# Reading a nanobody's interface with IraP

Our starting design is a 117-residue nanobody, modelled with all three CDR loops against a mostly helical surface of the anti-adapter protein IraP from Enterobacterales. Every structure and every effect described here comes from computation, with nothing measured.

Target sequence: MLKPSVEASTEEKQLYGIKKAVIGLIEFVTTSLEQLGVDKLNEIVDPSLDELEVIIIELDKEASNYDDLNLRQALLLSRILISDIRQKNPEICAEGSRMLRRAQIL

Starting nanobody: QVQLVESGGGLVQAGDSLRLSCAASGRTSLIGEMGWFRQAPGKERERVASIESIGGSTDYADSVKGRFTISRDNAKRTLYLQMNTLKPEDTAVYYCAAETYIFQDYWGQGTQVTVSS

In silico complex, binder last:
């Protein structure tokens, strides 16, 4: 059995890649929300909210191959935040953003 | 699962401009980064430019900074490389590449760019 920190297996490397993608997505969304607000984020972001949701869904499908509850929760919270941004409710979005920034993905 | 098809290569004169296109199809949502690489005869393949899917961060080789611009059109799922002020040393086969968040790599077949003096 290989030590986890010495040489990562293909499965461990792929899980790490998924985690890094989710962290990057969270940083992009929460930073964009802070800088642009809900109105502008709905209109002028690349990737768009629709594209980000597809990415989240596809990442969640990949994550389902692993038993990592924190990752799955972060993906769920990310989808909820996207929905809250579409509804243009800044107080709920601020709470969702705070919860996501505290997610323990790694 | 991802197919990449380059176009736009050809023979041009030094100082000319040329735009390469790369059409992406298939399951593209997990692509985290796309880029252009080139390989001249007898040389190793080198990265020319790259762009991240989220945030759009770009990176360029020193030899092309200020002359080449990478961009993309999400609606068309197309990656571009605008090459201005072409030099004979830019002559190479140019490859479009994509890497997914789970480190799957996809490559196009390449398109020849030849810059004559």
């Amino acid at each position: 059995m290989l030590k986890p920190s010495v040489e990562a297996s293909t499965e461990e490397k792929q899980l790490y890649g998924i985690k890094k993608a989710v962290i990057g997505l969270i940083e992009f969304v929460t930073t964009s929300l802070e800088q642009l607000g809900v109105d502008k984020l709905n209109e002028i972001v690349d990737p768009s909210l629709d594209e980000l949701e597809v990415i989240i869904i596809e990442l969640d499908k990949e994550a389902s191959n692993y038993d990592d509850l924190n990752l799955r929760q972060a993906l769920l919270l990310s989808r909820i935040l996207i929905s809250d941004i579409r509804q243009k409710n800044p107080e709920i979005c601020a709470e969702g953003s705070r919860m996501l920034r505290r997610a323990q993905i790694l | 699962q991802v197919q990449l098809v380059e176009s736009g290569g050809g023979l041009v004169q030094a100082g000319d401009s040329l735009r390469l296109s790369c059409a992406a199809s298939g399951r593209t949502s997990l692509i985290g980064e796309m880029g252009w690489f080139r390989q001249a005869p007898g040389k190793e393949r080198e990265r020319v430019a790259s762009i991240e899917s989220i945030g759009g961060s770009t990176d360029y080789a020193d030899s092309v900074k200020g002359r080449f611009t990478i961009s993309r059109d999400n609606a068309k799922r197309t990656l571009y490389l605008q090459m201005n002020t072409l030099k004979p040393e830019d002559t190479a086969v140019y490859y479009c590449a994509a890497e997914t968040y789970i480190f799957q790599d996809y490559w196009g077949q390449g398109t020849q760019v030849t810059v004559s003096s």

Numbering runs sequentially along each chain, without an antibody scheme. In CDR1, R27 forms salt bridges with IraP's E58 and E62, while L30 rests against E58, L59 and E62. In CDR2, I54 meets the target's L25, F28 and I55. CDR3 sets Y101 against IraP's A21 and L59, I102 against Q14 and I18, and F103 against K13 and G17. Framework residue N74 hydrogen-bonds to the target's D46.

Each step makes substitutions in the current lead, the best nanobody so far, and is compared with it.

## Positions across the three loops

Step 1. Say we engineer S53G into CDR2. Gain, loss, or no real change in binding?

Result: A predicted loss, so the starting design remains the lead. S53 only grazes IraP's P47, yet with glycine the model cannot place the binder reliably. Glycine's flexibility may loosen the loop that presents I54.

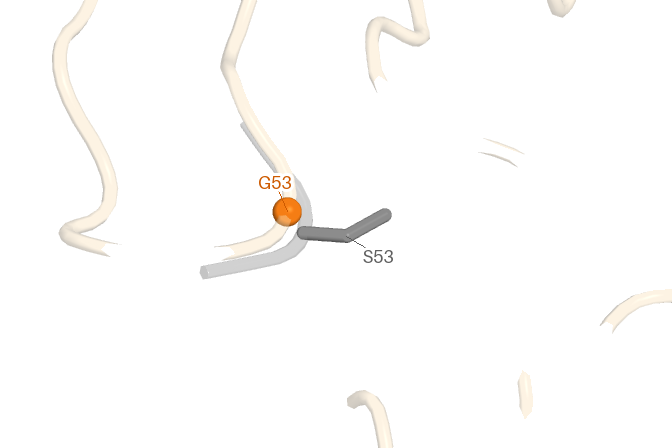
S53G, with no target residue near enough to draw; close-ups show the old side chain in gray, the new in orange and target residues in blue. Here and below, any dashes link polar atoms that lie close in one sampled model; the description keeps to bonds found in a majority of the models.

Step 2. Does I102L, in CDR3, favour binding or disfavour it?

Result: It favours predicted binding and is carried forward. Leucine keeps isoleucine's contacts with IraP's Q14 and I18 and also reaches E62, although the binder's Y101 loses the target's L59. Branching one carbon farther from the backbone seems to suit this site, at no cost in hydrophobicity.

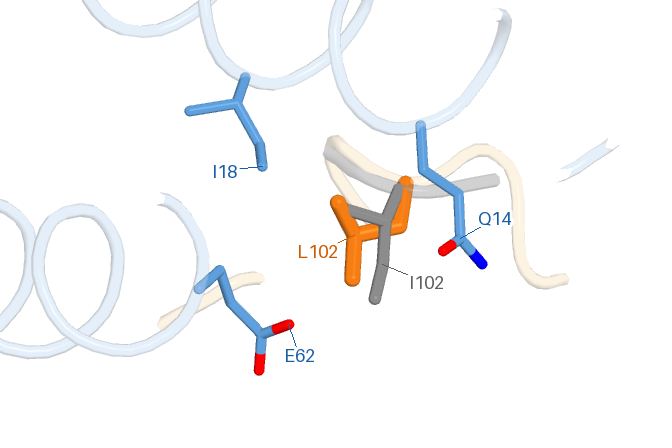
I102L with the target's Q14, I18 and E62.

Step 3. Sort G32S/L102D into one of three bins: stronger binder, weaker binder, or no change.

Result: Weaker, by prediction. CDR1 position 32 has no steady contact either way. D102 gives up leucine's packing and just brushes IraP's K13, Q14 and G17. The pose shifts: R27 loses the target's E58, L30 trades E58 and L59 for I18, and S29 picks up E58 and L59. A charge beside hydrophobic I18 is the likelier cause, though G32S is not tested alone.

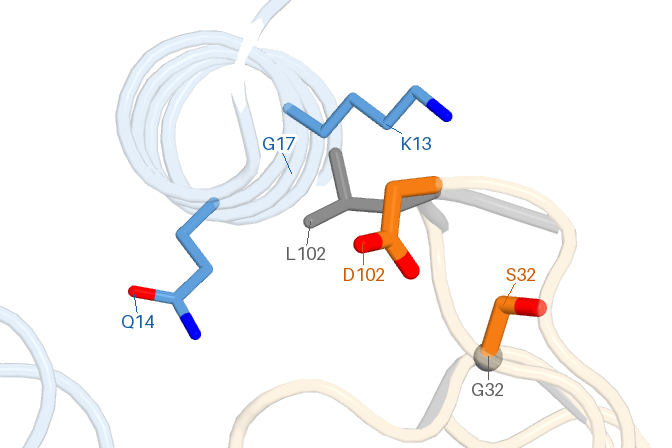
G32S/L102D with the target's K13, Q14 and G17, the old binder laid onto the new pose.

Step 4. Does L30Y, in CDR1, leave binding unchanged?

Result: No, predicted binding falls steeply. Leucine lies against IraP's L59 and the flanking E58 and E62, whereas the tyrosine variant finds no dependable pose. The long, rigid ring may not fit that space.

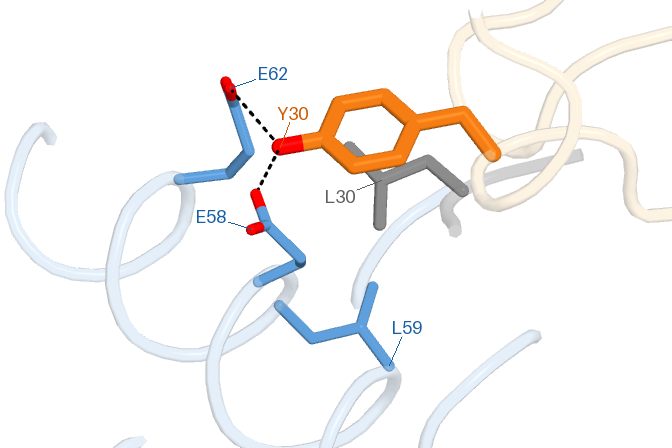
L30Y with the target's E58, L59 and E62.

## The CDR3 flank and the interface rim

Step 5. After S53N/F103Y, does the binder hold the target more or less avidly?

Result: More avidly, the model suggests, and both substitutions join the lead. N53 lightly touches IraP's I55 as well as P47. Y103 keeps phenylalanine's contacts with K13 and G17, where the absence of a side chain on glycine leaves room for a ring. The binder's Y101 also regains the target's L59. We cannot divide the credit between the two substitutions.

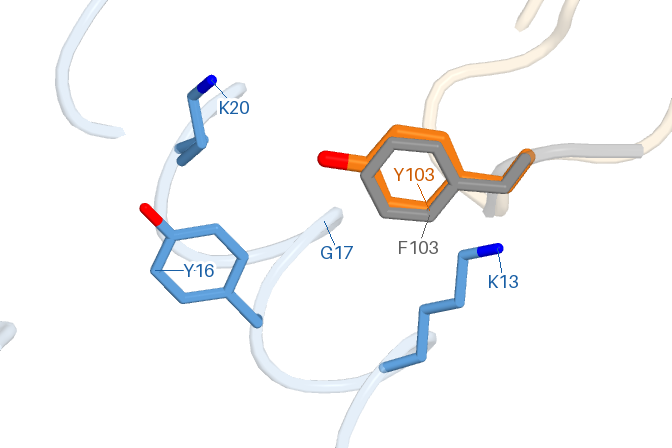
F103Y with the target's K13, Y16, G17 and K20.

Step 6. Is the S29A/Q104E variant worse at binding than the current lead?

Result: No, it is predicted to be better and becomes the lead. In CDR1, serine only skims IraP's V54, I55 and E58, while alanine settles against E58. In CDR3, Q104 has no stable contact and E104 just reaches the target's Q14. A snugger methyl group could help, as could a negative charge in the region of IraP's K13, but neither is isolated.

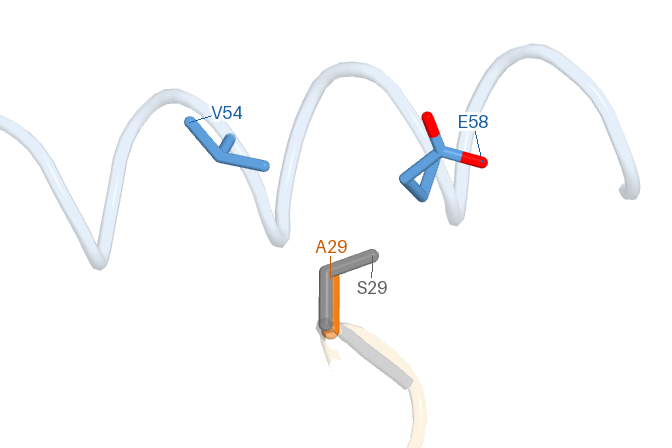
S29A with the target's V54 and E58.

Step 7. Suppose we introduce Y103N/E104Q. Gain, loss, or no real change?

Result: A large predicted loss. Asparagine leaves IraP's G17 and keeps only a faint touch on K13. Position 104 grazes the target's Q14 with either residue. The missing ring is the visible difference, but this pair also removes a charge from the lead, and both may matter.

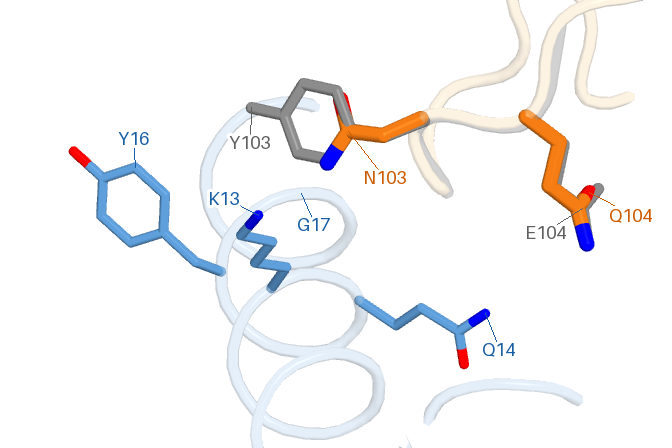
Y103N/E104Q with the target's K13, Q14, Y16 and G17.

Step 8. Does D105S, in CDR3, favour binding or disfavour it?

Result: Neither, in the prediction, and the lead keeps D105. Aspartate and serine both lack lasting contact with IraP, which probably explains why this charge can go with little effect.

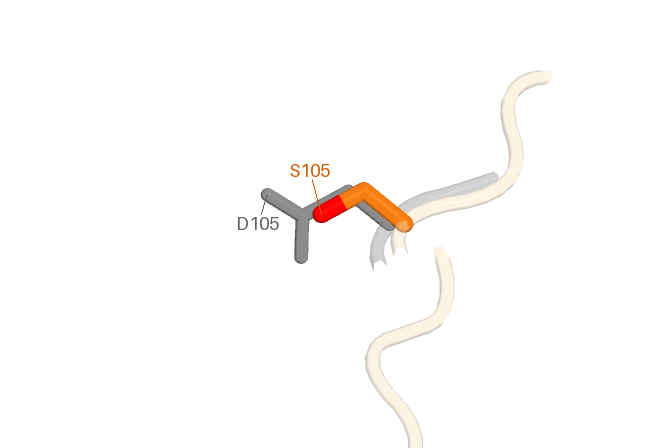
D105S, with no target residue close enough to draw.

Step 9. Where does N53I/Y101F belong: stronger binder, weaker binder, or no change?

Result: No real change is predicted, so the lead stays. I53 still brushes IraP's P47, though no longer I55. F101 meets the target's A21 and L59 just as tyrosine does. Unless the two effects cancel, the hydroxyl at 101 is dispensable and position 53 accepts quite different side chains.

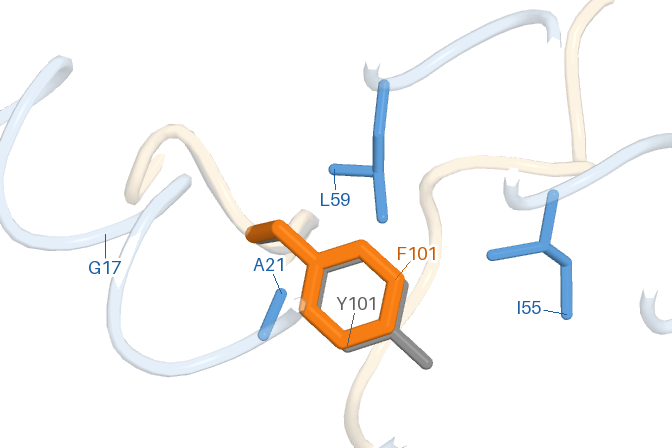
Y101F with the target's G17, A21, I55 and L59.

## The acidic patch and the hydrophobic contacts

Step 10. Does R27S/Y103A leave binding unchanged?

Result: No, computed binding goes down. Serine cannot replace arginine's salt bridges to IraP's E58 and E62, and alanine loses the ring's contacts with K13 and G17. Other binder residues slip too: A29 from the target's E58, L30 from E62, and L102 from Q14. With two contact points removed together, we cannot price either one.

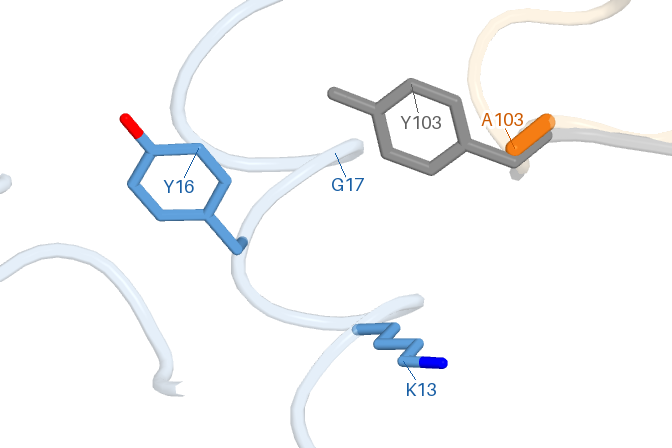
Y103A with the target's K13, Y16 and G17.

Step 11. With L102V/E104K, does the binder bind more or less avidly?

Result: Much less avidly, by prediction. The shorter valine retains IraP's Q14 and I18 but misses E62, as isoleucine did. K104 loses the light contact with Q14 and reverses the charge, possibly an unwelcome change in the region of the target's K13. Either substitution could contribute.

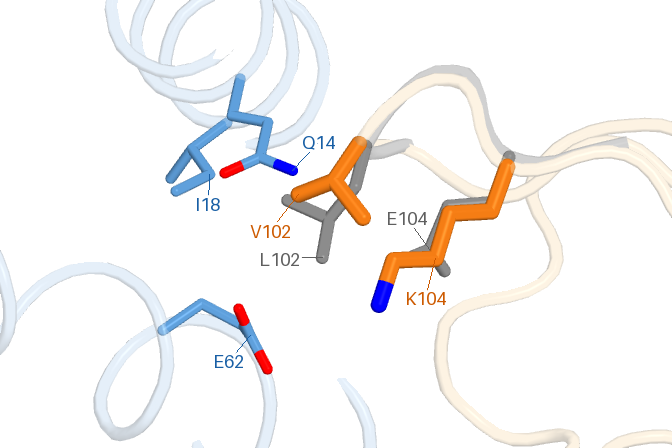
L102V/E104K with the target's Q14, I18 and E62.

Step 12. Is N53D/I54R worse at binding than the current lead?

Result: Yes, it is predicted to be far worse, with no trustworthy pose. In the lead, I54 nestles against IraP's L25 and F28, while N53 skims P47 and I55. Both become charged, and pressing arginine into a hydrophobic patch would plausibly cost it hydration with little in return. Aspartate may add to the penalty.

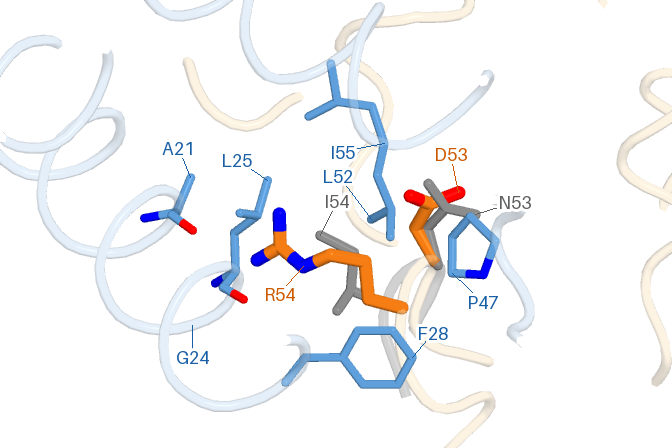
N53D/I54R laid onto the earlier design's pose, with target residues including L25, F28, P47 and I55.

Step 13. Say we build in L30K/Y103M. Gain, loss, or no real change?

Result: A heavy predicted loss. Lysine might seem a natural partner for IraP's E58 and E62, yet K30 holds neither of them, nor L59. M103 keeps the target's G17 but loses K13. New contacts from I54 and Y101 to IraP's I55 do not compensate. Position 30 appears to need nonpolar packing even among acidic neighbours, though methionine may share the blame.

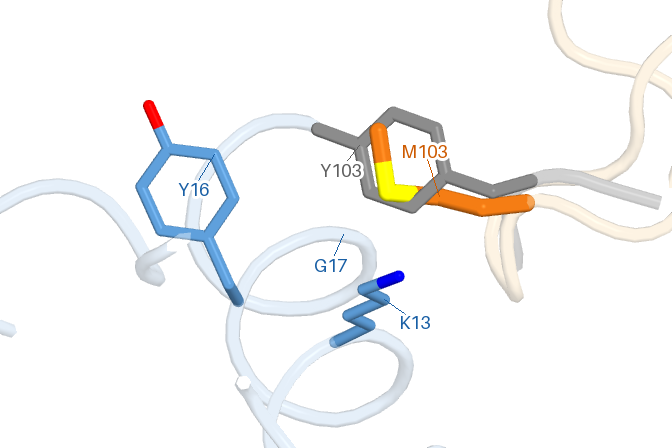
Y103M with the target's K13, Y16 and G17.

Step 14. Does L30H/Y103W favour binding or disfavour it?

Result: It strongly disfavours predicted binding, and the binder's placement becomes uncertain. Histidine puts a polar ring where leucine met IraP's E58, L59 and E62, and tryptophan enlarges the ring that covered K13 and G17. Since tyrosine at 30 alone unsettled the pose, histidine could be enough here, leaving tryptophan's own effect unknown.

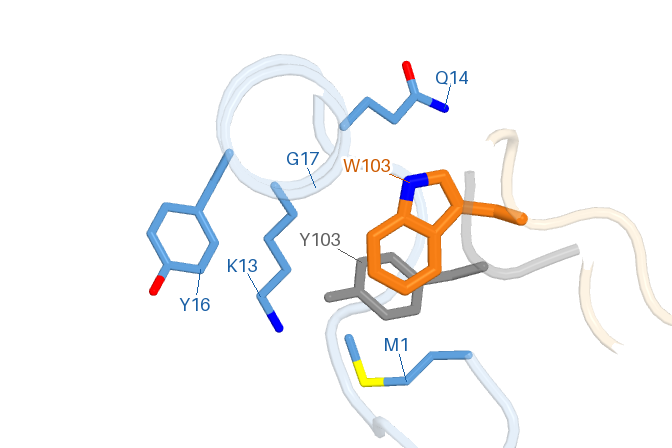
Y103W with the target's M1, K13, Q14, Y16 and G17.

Step 15. Which bin takes A29V/L102D: stronger, weaker, or no change?

Result: Much weaker, the model predicts. V29 adds IraP's L59 to its E58 contact, but D102 exchanges leucine's packing for glancing contacts with K13, Q14 and G17. The pose moves as in step 3, with R27 losing the target's E58 and L30 losing E58 and L59. Meanwhile Y101 gains IraP's G17 and Y103 gains K3. The same disruption with a different partner substitution points to aspartate.

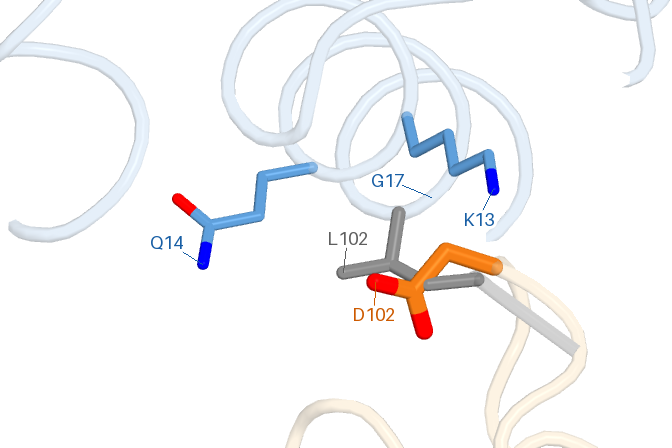
L102D with the target's K13, Q14 and G17, the old binder laid onto the new pose.

Step 16. Does L30T/E104S leave binding unchanged?

Result: No, predicted binding drops sharply, and no convincing pose emerges. Threonine is shorter and more polar than the leucine spanning IraP's E58, L59 and E62, while serine replaces the glutamate that grazed Q14. Position 30 is the stronger suspect, since every variant that replaces its leucine fares much worse.

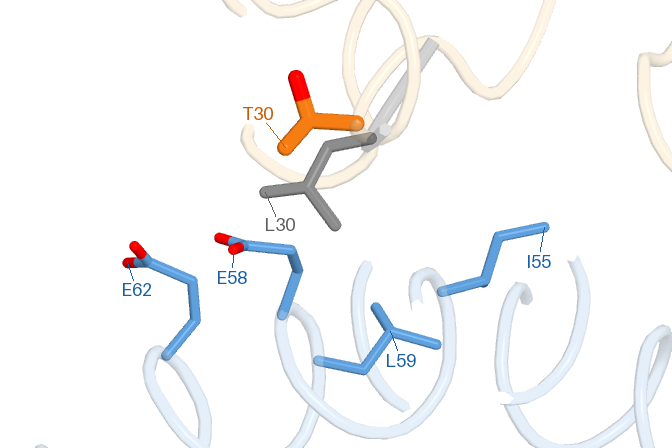
L30T with the target's I55, E58, L59 and E62.

## CDR3 positions 101 and 102

Step 17. After L102F, is binding more or less avid?

Result: Far less avid, in the prediction. Phenylalanine still meets IraP's Q14 and I18 but loses E62. Hydrophobicity alone seems insufficient: among the residues tried here, only leucine has the shape to engage all three.

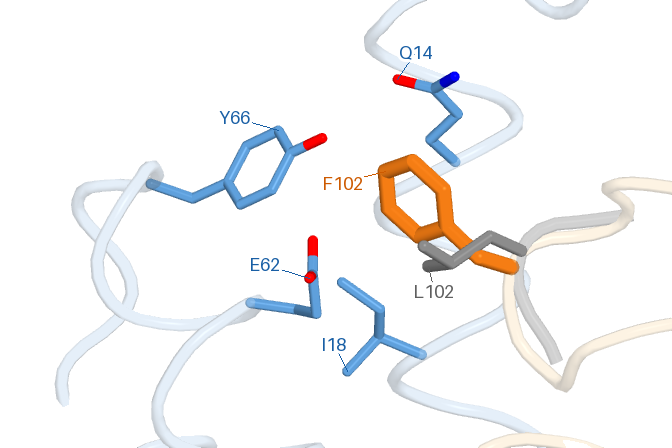
L102F with the target's Q14, I18, E62 and Y66.

Step 18. Is the Y101N variant a worse binder than the current lead?

Result: Yes, far worse by prediction. Tyrosine spans IraP's A21 and L59, while asparagine reaches only A21. A small polar amide is probably a poor cover for this nonpolar surface.

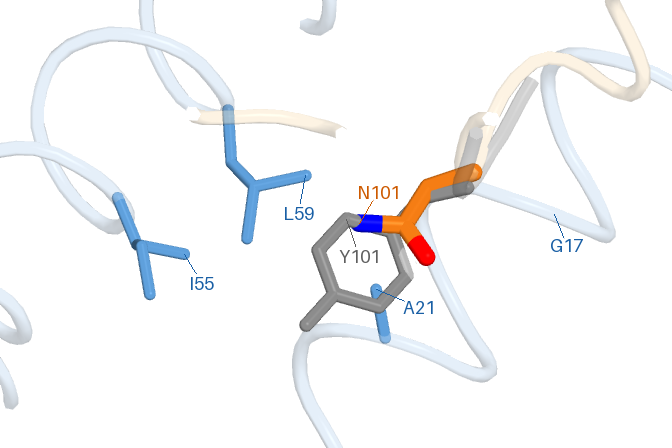
Y101N with the target's G17, A21, I55 and L59.

Step 19. Suppose we make Y101H. Gain, loss, or no real change?

Result: A large predicted loss. Histidine touches IraP's A21 and L59 just as tyrosine does, so the contacts do not explain it. Because the phenylalanine variant held level, we may infer that a larger, more hydrophobic ring suits this site.

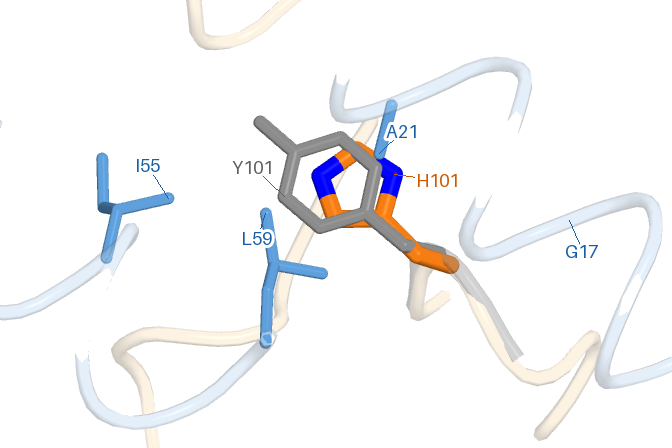
Y101H with the target's G17, A21, I55 and L59.

## The whole complex

The best design overall is the lead from step 6, carrying S29A/S53N/I102L/F103Y/Q104E.

Final nanobody: QVQLVESGGGLVQAGDSLRLSCAASGRTALIGEMGWFRQAPGKERERVASIENIGGSTDYADSVKGRFTISRDNAKRTLYLQMNTLKPEDTAVYYCAAETYLYEDYWGQGTQVTVSS

It is predicted to bind far better than the starting design, and its interface is modelled with confidence. Alongside the loop contacts, framework residues R72 and N74 engage IraP's D46 through a salt bridge and a hydrogen bond, respectively.

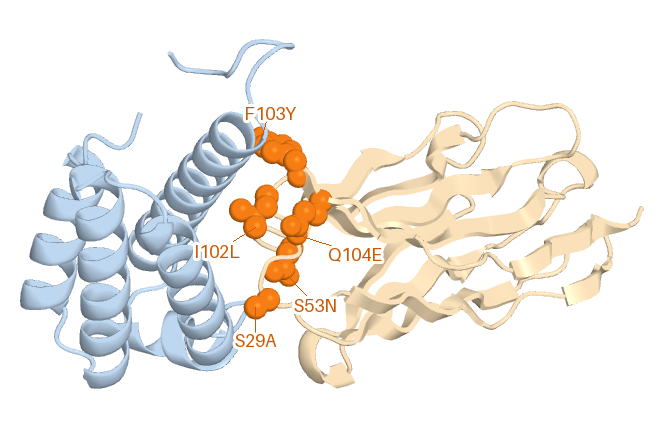
The final complex, with the target in pale blue, the binder in pale orange and side chains that differ from the start as orange spheres.

## What IraP asks of a binder

The predictions favour closely fitted hydrophobic side chains with polar contacts around them. They prefer leucine at binder position 30, against IraP's E58, L59 and E62, and leucine at 102, against Q14, I18 and E62. Position 101 suits tyrosine or phenylalanine over the target's A21 and L59. On evidence from paired substitutions only, they also favour isoleucine at 54 against IraP's L25 and F28, tyrosine at 103 over K13 and G17, and arginine at 27 for the acidic E58 and E62.

At the rim, the best design has A29, N53 and E104, though their individual contributions are unresolved. Position 105 appears permissive.

The predictions argue against glycine at 53, charge at 54 or 102, a ring at 30 or 102, polar replacements for L30, and smaller polar residues at 101 or 103. Where the binder packs against IraP, shape and nonpolar surface seem to matter together, even beside the target's charged residues.